The target is a cupin type-2 domain-containing protein from Synechococcales.

Target sequence: MISKLIGATTVSLLFLFPGPALASPDPIIEELVSVNKTLGGRTVVYPKGTPEMRVYRVTLDPGAKIPLHTHPSPVVVYLQQGTLTNIRVVDGVEVFDTIEANSGFLEGSPQEPHYIINNGTKPAISIVTFASVEGMPNMIKVD

Starting minibinder sequence: GKIVAGLYINRKAGIVTVVVLDEDKKGERKPLLEVEVPRSKVKDPEKYAIDIFKYVKDYLASQ

Predicted structure:
Amino acid sequence: MISKLIGATTVSLLFLFPGPALASPDPIIEELVSVNKTLGGRTVVYPKGTPEMRVYRVTLDPGAKIPLHTHPSPVVVYLQQGTLTNIRVVDGVEVFDTIEANSGFLEGSPQEPHYIINNGTKPAISIVTFASVEGMPNMIKVD
Amino acid sequence: GKIVAGLYINRKAGIVTVVVLDEDKKGERKPLLEVEVPRSKVKDPEKYAIDIFKYVKDYLASQ
Repeated sequence: MISKLIGATTVSLLFLFPGPALASPDPIIEELVSVNKTLGGRTVVYPKGTPEMRVYRVTLDPGAKIPLHTHPSPVVVYLQQGTLTNIRVVDGVEVFDTIEANSGFLEGSPQEPHYIINNGTKPAISIVTFASVEGMPNMIKVD
Repeated sequence: GKIVAGLYINRKAGIVTVVVLDEDKKGERKPLLEVEVPRSKVKDPEKYAIDIFKYVKDYLASQ
């Protein structure tokens, strides 16, 4: 920034050929999640309809549980804090995946019923993004 | 009781664990079998667990 140099009153901006001291800082960009397969190895399909992206912060205190469900739309989860246990039910087998802080995963196959438990000792805080459409529910309970 | 199975994939430790359990009417589970293998030795952990689950069920039904 050249404003230190131009003294007096202050800066105007635009178009000259100064030295490189004027380069702006580069952004710091950290990829948090980049996935194209669910935990079960399935691909996802974006639903048809008027697009509606939804983002939630979901907090599960120790011992809290999200009951068995599926998703009609793709879901990307980034776990900011804590740990989670994701349990998929596959041909009668409960498949346990431990999700660590600062990691993410993809959900959103109707063929993948699952539930989630915080078996840890700290709150689990996730950012959950739904690639959905107007009128579509975020999850469908499985009884 | 009812025979149930669990598959645990510890990606950090690189370990796959399959457990088969006997669940009573109250939902309490007693272990019948536990297999622990390196993740690198199992191409398809879910199929591996399903095959073990079926084998144990078939074995117990034949007793």

Every structure and every effect on binding described here is computed by a prediction model, not measured in the laboratory.

Carrying R29→G/F53→R, the binder probably binds far more weakly than the starting design, which remains the running best. Binder R29, on strand 3, normally forms a salt bridge with target E94, while F53, on the binder's helix, rests against target G92 and V93. The mutant cannot be placed reliably on the target. Losing a charge pair and putting a charge on a nonpolar patch could each contribute.

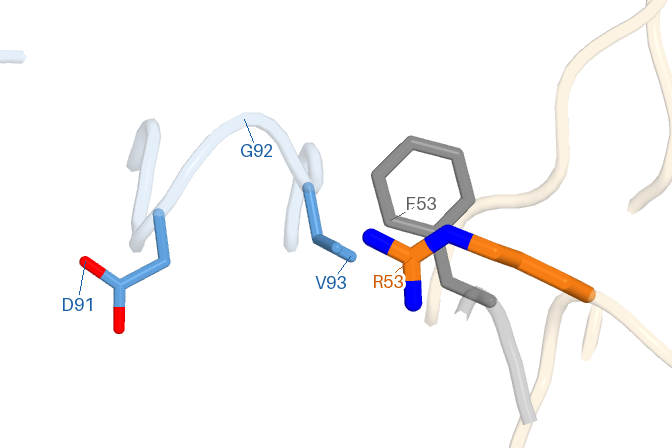
F53→R near target D91, G92 and V93, with the old side chain gray, the new one orange and target residues blue. Dashes in these pictures mark polar contacts in a single prediction; the text goes by what most predictions agree on, which may be fewer bonds.

Mutant L7→Y/I50→P behaves in the prediction as a weaker binder. On binder strand 1, tyrosine keeps leucine's backbone hydrogen bonds to target E94 and F96 and its packing against V95. Proline, which tends to disrupt helices, loses the helix's contact with target D91. The binder also shifts, picking up contacts such as its R29 with target Y115 but giving up others, including the salt bridge from its E46 to target R88.

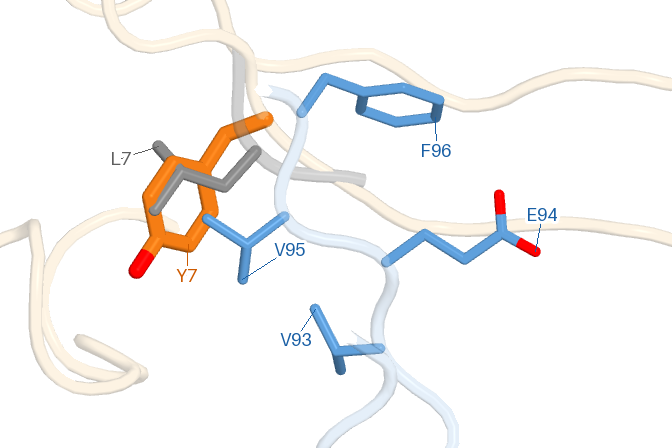
L7→Y beside target V93, E94, V95 and F96.

Next is A49→V/F53→R. Predicted verdict: a large loss. Binder A49 only grazes target V93, one helical turn from where F53 covers target G92 and V93, and the mutant has no dependable binding position. Both mutants with arginine at 53 fare badly, suggesting that this patch dislikes charge, although neither tests it alone.

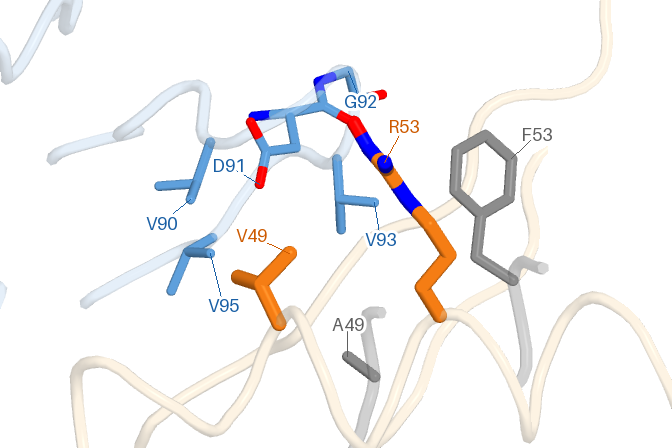
A49→V/F53→R facing target V90, D91, G92, V93 and V95.

With A5→T/R29→H, the binder is probably much weaker than the running best. Binder A5 lies against target V93 and pairs its backbone with target E94, the salt-bridge partner of binder R29. No trustworthy complex emerges after the change. Branched threonine may crowd the paired strands, and histidine, shorter and mostly uncharged, is probably a poor stand-in for arginine.

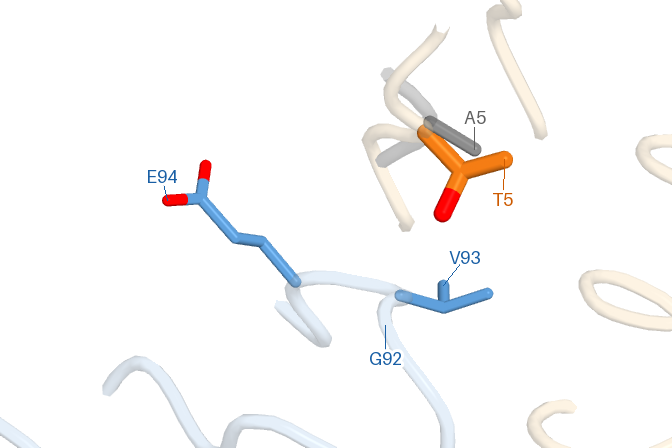
A5→T laid onto the earlier design's pose, near target G92, V93 and E94.

Mutant Y8→F/E36→K is modelled as an improved binder and becomes the running best. Binder residue 8 packs against target F96 before and after, while residue 36, on strand 3, has no lasting target contact in either form. Dropping the hydroxyl may suit the nonpolar partner, and the charge reversal may suit this acidic stretch of the target from a distance. The contacts cannot decide between them, and both substitutions are carried forward.

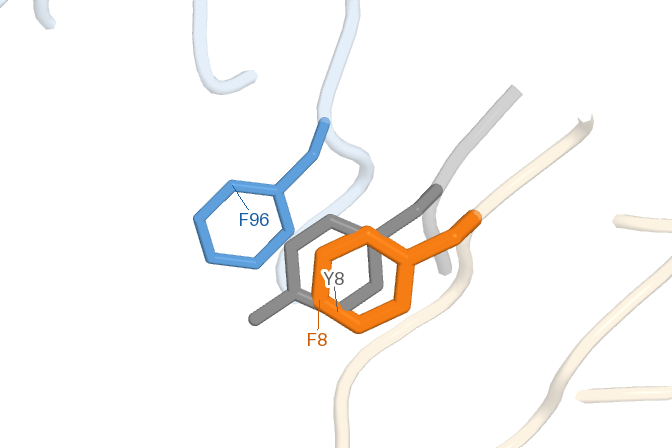
Y8→F beside target F96.

For A5→L/E46→T/F53→Y, the predicted verdict is a large loss. In the running best, binder A5 and F53 both touch target V93, and binder E46 pairs with target R88 while leaning on V95. The mutant's placement is too uncertain to read contacts from. Threonine cannot supply the negative charge, and the larger residues at 5 and 53 may not fit.

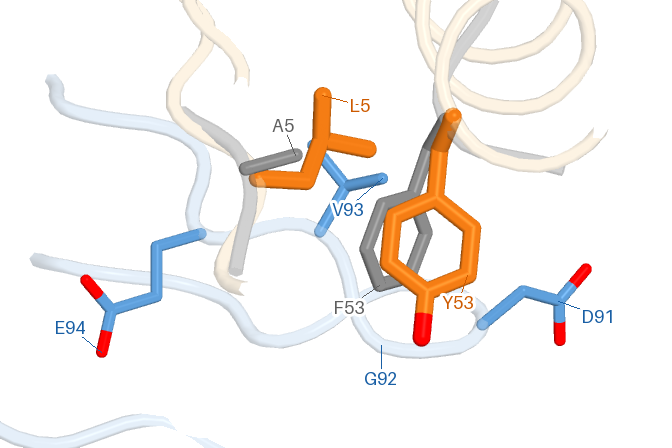
A5→L/F53→Y laid onto the earlier design's pose, near target D91, G92, V93 and E94.

Carrying K12→S/V35→I, the binder is probably no different from the running best, so neither substitution is kept. Binder position 12, in a loop, and position 35, on strand 3, make no consistent contact with the target before or after, which fits the lack of effect.

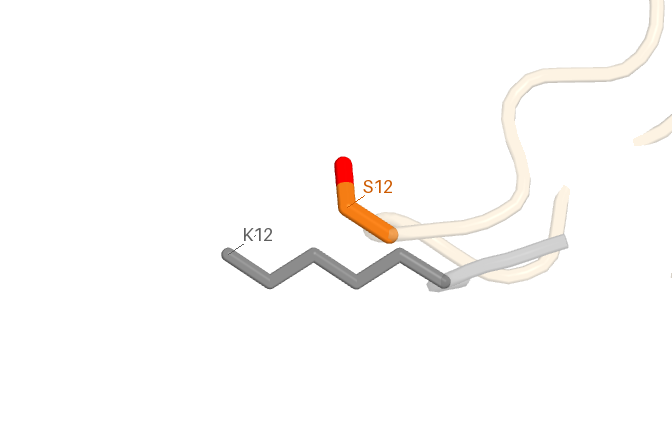
K12→S, with no target residue close enough to draw.

Mutant A5→R/E46→N/F53→Y behaves as a severely compromised binder in the prediction, with no credible docking position. Neutral asparagine cannot reproduce the salt bridge from binder E46 to target R88, and both binder residues flanking target V93 again grow. These three positions have now fared badly together twice, but their shares of the damage remain unknown.

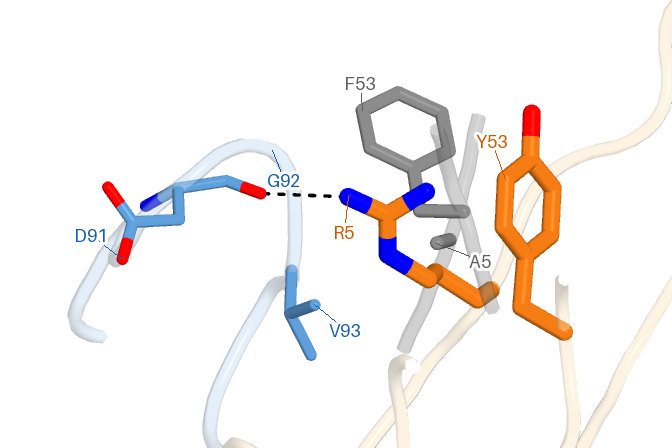
A5→R/F53→Y near target D91, G92 and V93.

Next comes G6→L/L7→Y/I50→G. Computed verdict: a large loss. Binder G6 sits just within reach of target V93, E94 and F96, next to the strand-pairing L7, and binder I50 packs against target D91 and V93. The mutant yields no reliable complex. Added bulk might obstruct strand pairing, while glycine at 50 removes a packing side chain and may loosen the helix.

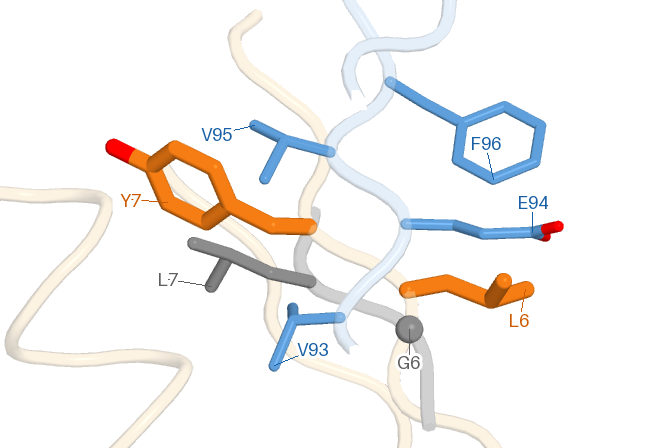
G6→L/L7→Y alongside target V93, E94, V95 and F96.

With K43→E/I50→V, the binder is probably weaker than the running best. Valine at binder position 50 still reaches target D91 and V93, and binder loop residue 43 has no stable partner on the target either way. The contacts do not explain the loss, though extra negative charge approaching an acidic site is one possibility.

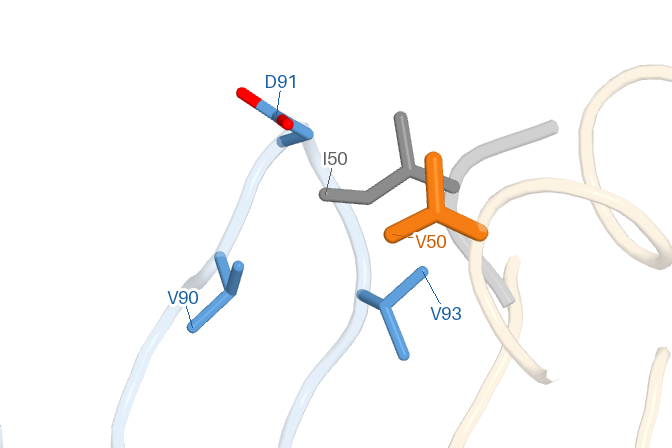
I50→V near target V90, D91 and V93.

Mutant G6→H/F8→V is predicted to be a poorer binder. Where the binder's glycine hardly met the target, histidine now hydrogen-bonds to target E94 and packs against E94 and F96. Valine at binder position 8 still touches target F96, but offers less surface than an aromatic ring. Either the lost ring or crowding by histidine could outweigh the new contacts.

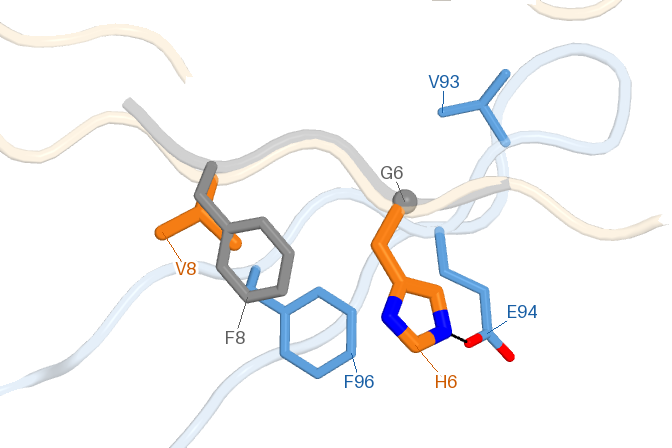
G6→H/F8→V beside target V93, E94 and F96.

For R29→Q/I50→Q/F53→I, the computed verdict is a large loss. Binder Q29 gives up the salt bridge to target E94. Binder Q50 trades packing against target D91 and V93 for a hydrogen bond to the D91 backbone, and binder I53 keeps target V93 but loses G92. Binder I9, R11 and K12 gain contacts with target F96, L39 and E100, respectively, which apparently cannot make up for the missing charge pair and nonpolar cover.

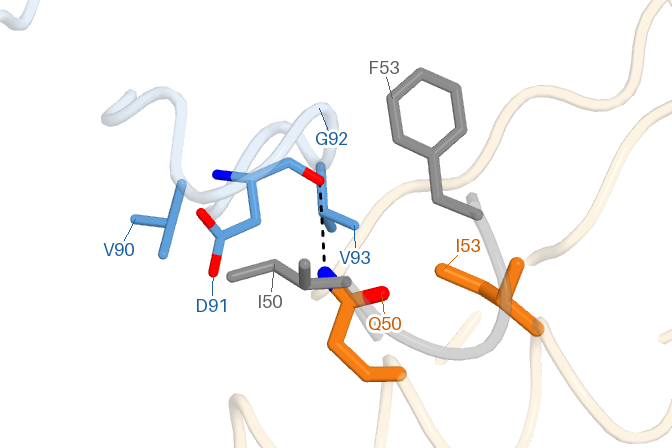
I50→Q/F53→I facing target V90, D91, G92 and V93.

Carrying K2→E/G6→A/I50→V, the binder is probably stronger, and all three substitutions pass into the new running best. The methyl group of binder A6 settles against target F96, binder V50 reaches target V90 as well as D91 and V93, and binder residue 2 still has no regular contact. Further along strand 1, binder I9 gains backbone hydrogen bonds to target F96 and T98 and packs against D97. The strands seem to pair more fully, although no single substitution can claim the credit. I50→V also appeared in a losing mutant, so its company matters.

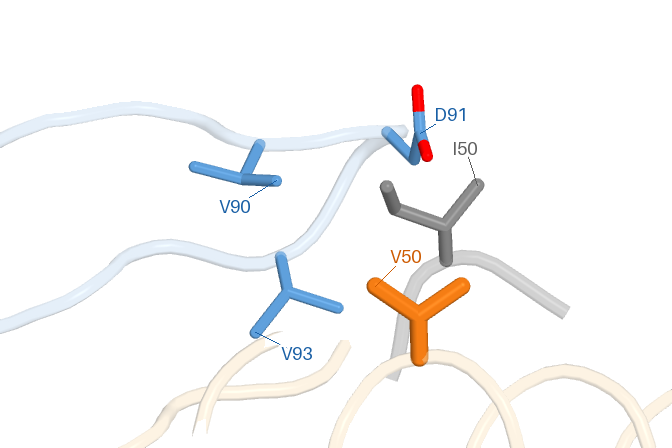
I50→V with target V90, D91 and V93.

Mutant V35→I/I52→T behaves in the model as the running best's equal and is not kept. Neither binder position engages the target steadily, before or after. Residue 52 neighbours the interface residue F53, but consecutive side chains on a helix point in different directions.

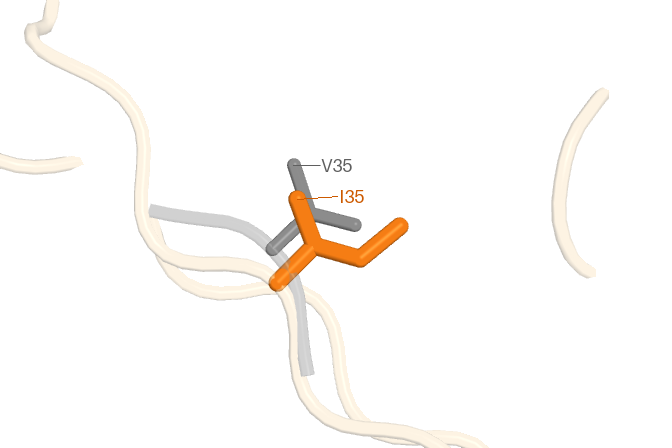
V35→I, with no target residue near enough to show.

Next is L33→E/I52→T. Predicted verdict: a large loss. Neither the old nor the new residues hold a target contact, yet binder I9 loses target D97 and T98, and binder K12 loses the contact it has acquired with target E100. I52→T was tolerated in the previous mutant, so suspicion falls on L33→E or the combination. A charge replacing leucine on strand 3 may disturb the binder's own packing and, indirectly, its binding strand.

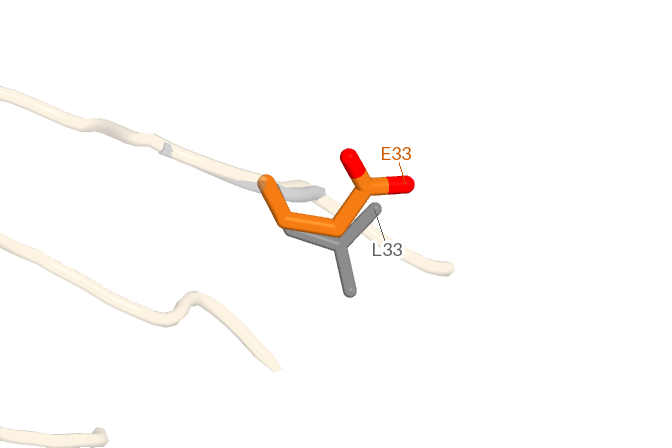
L33→E, with the old binder laid onto the new pose and no target residue close enough to draw.

With F8→N/R11→H/F53→H, the binder is probably far weaker than the running best. Binder N8 still meets target F96, but with a small polar group. Binder H11 replaces the salt bridge to target D97 with a hydrogen bond and packing against L39 and D97, while binder H53 retains only target V93. Binder I9 and V50 also lose their packing against target D97 and V90, respectively. Poorer nonpolar matching and the lost charge pair are both plausible causes.

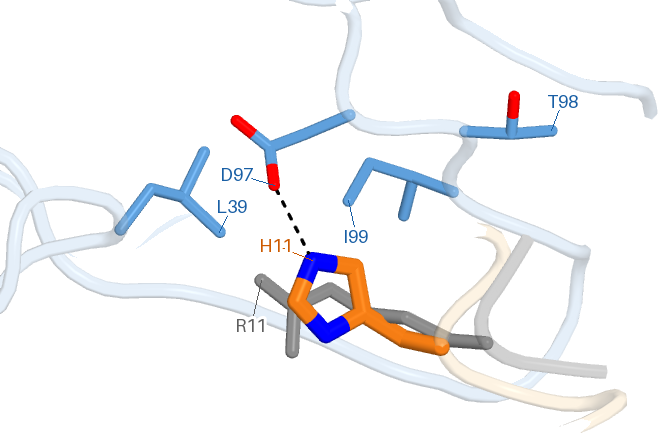
R11→H near target L39, D97, T98 and I99.

Mutant V37→A/R39→Y/S40→E is predicted to bind about as well as the running best, which stays in place. These binder positions, on strand 3 and the following loop, form no persistent target contact in either version, which may be why such different side chains are tolerated.

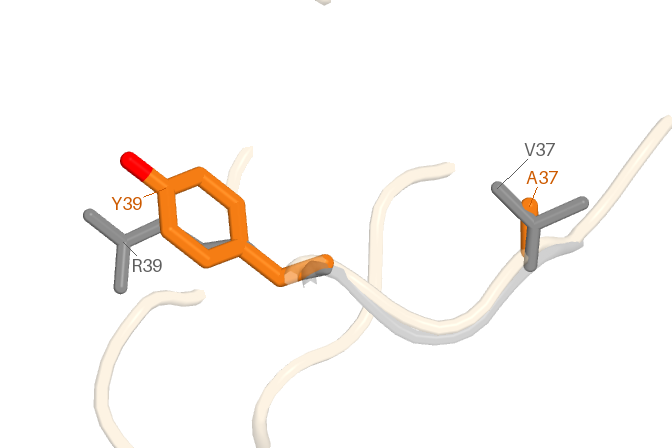
V37→A/R39→Y, with no target residue within drawing range.

The best design overall carries K2→E/G6→A/Y8→F/E36→K/I50→V. It is predicted to bind far better than the starting design, and its interface is modelled with confidence.

Final sequence: GEIVAALFINRKAGIVTVVVLDEDKKGERKPLLEVKVPRSKVKDPEKYAVDIFKYVKDYLASQ

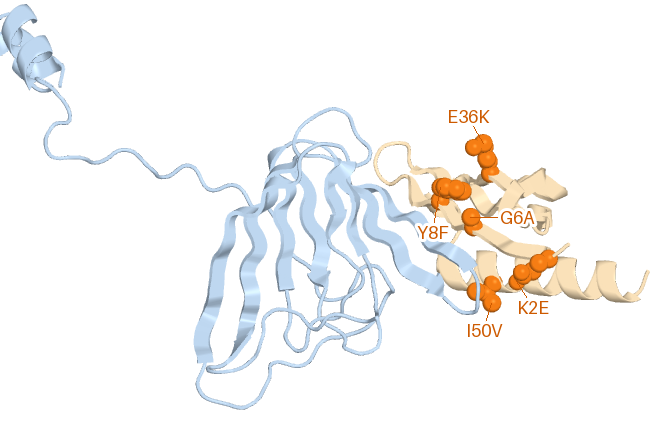
The whole final complex, with the target pale blue, the binder pale orange and side chains that differ from the start as orange spheres.

The predictions favor a binder that lays a strand alongside target residues 94 to 98, with backbone hydrogen bonds from binder A5, L7 and I9 to target E94, F96 and T98. On that strand they favor small residues at 5 and 6, leucine at 7 against target V95, and phenylalanine at 8, which joins A6 against target F96. The binder's helix does best with nonpolar cover for target residues 90 to 93, supplied by V50 and F53. Around this core, the favored design keeps three salt bridges: binder R11 to target D97, binder R29 to target E94, and binder E46 to target R88.

Because substitutions always came in groups, the cautions are inferences. The predictions discourage bulk at binder positions 5 and 6, loss of the ring at 8, proline, glycine or glutamine at 50, replacement of F53, and removal of the charged partners. Several positions away from the interface tolerate change, but a nonpolar residue such as binder L33, which may support the fold, is better left uncharged.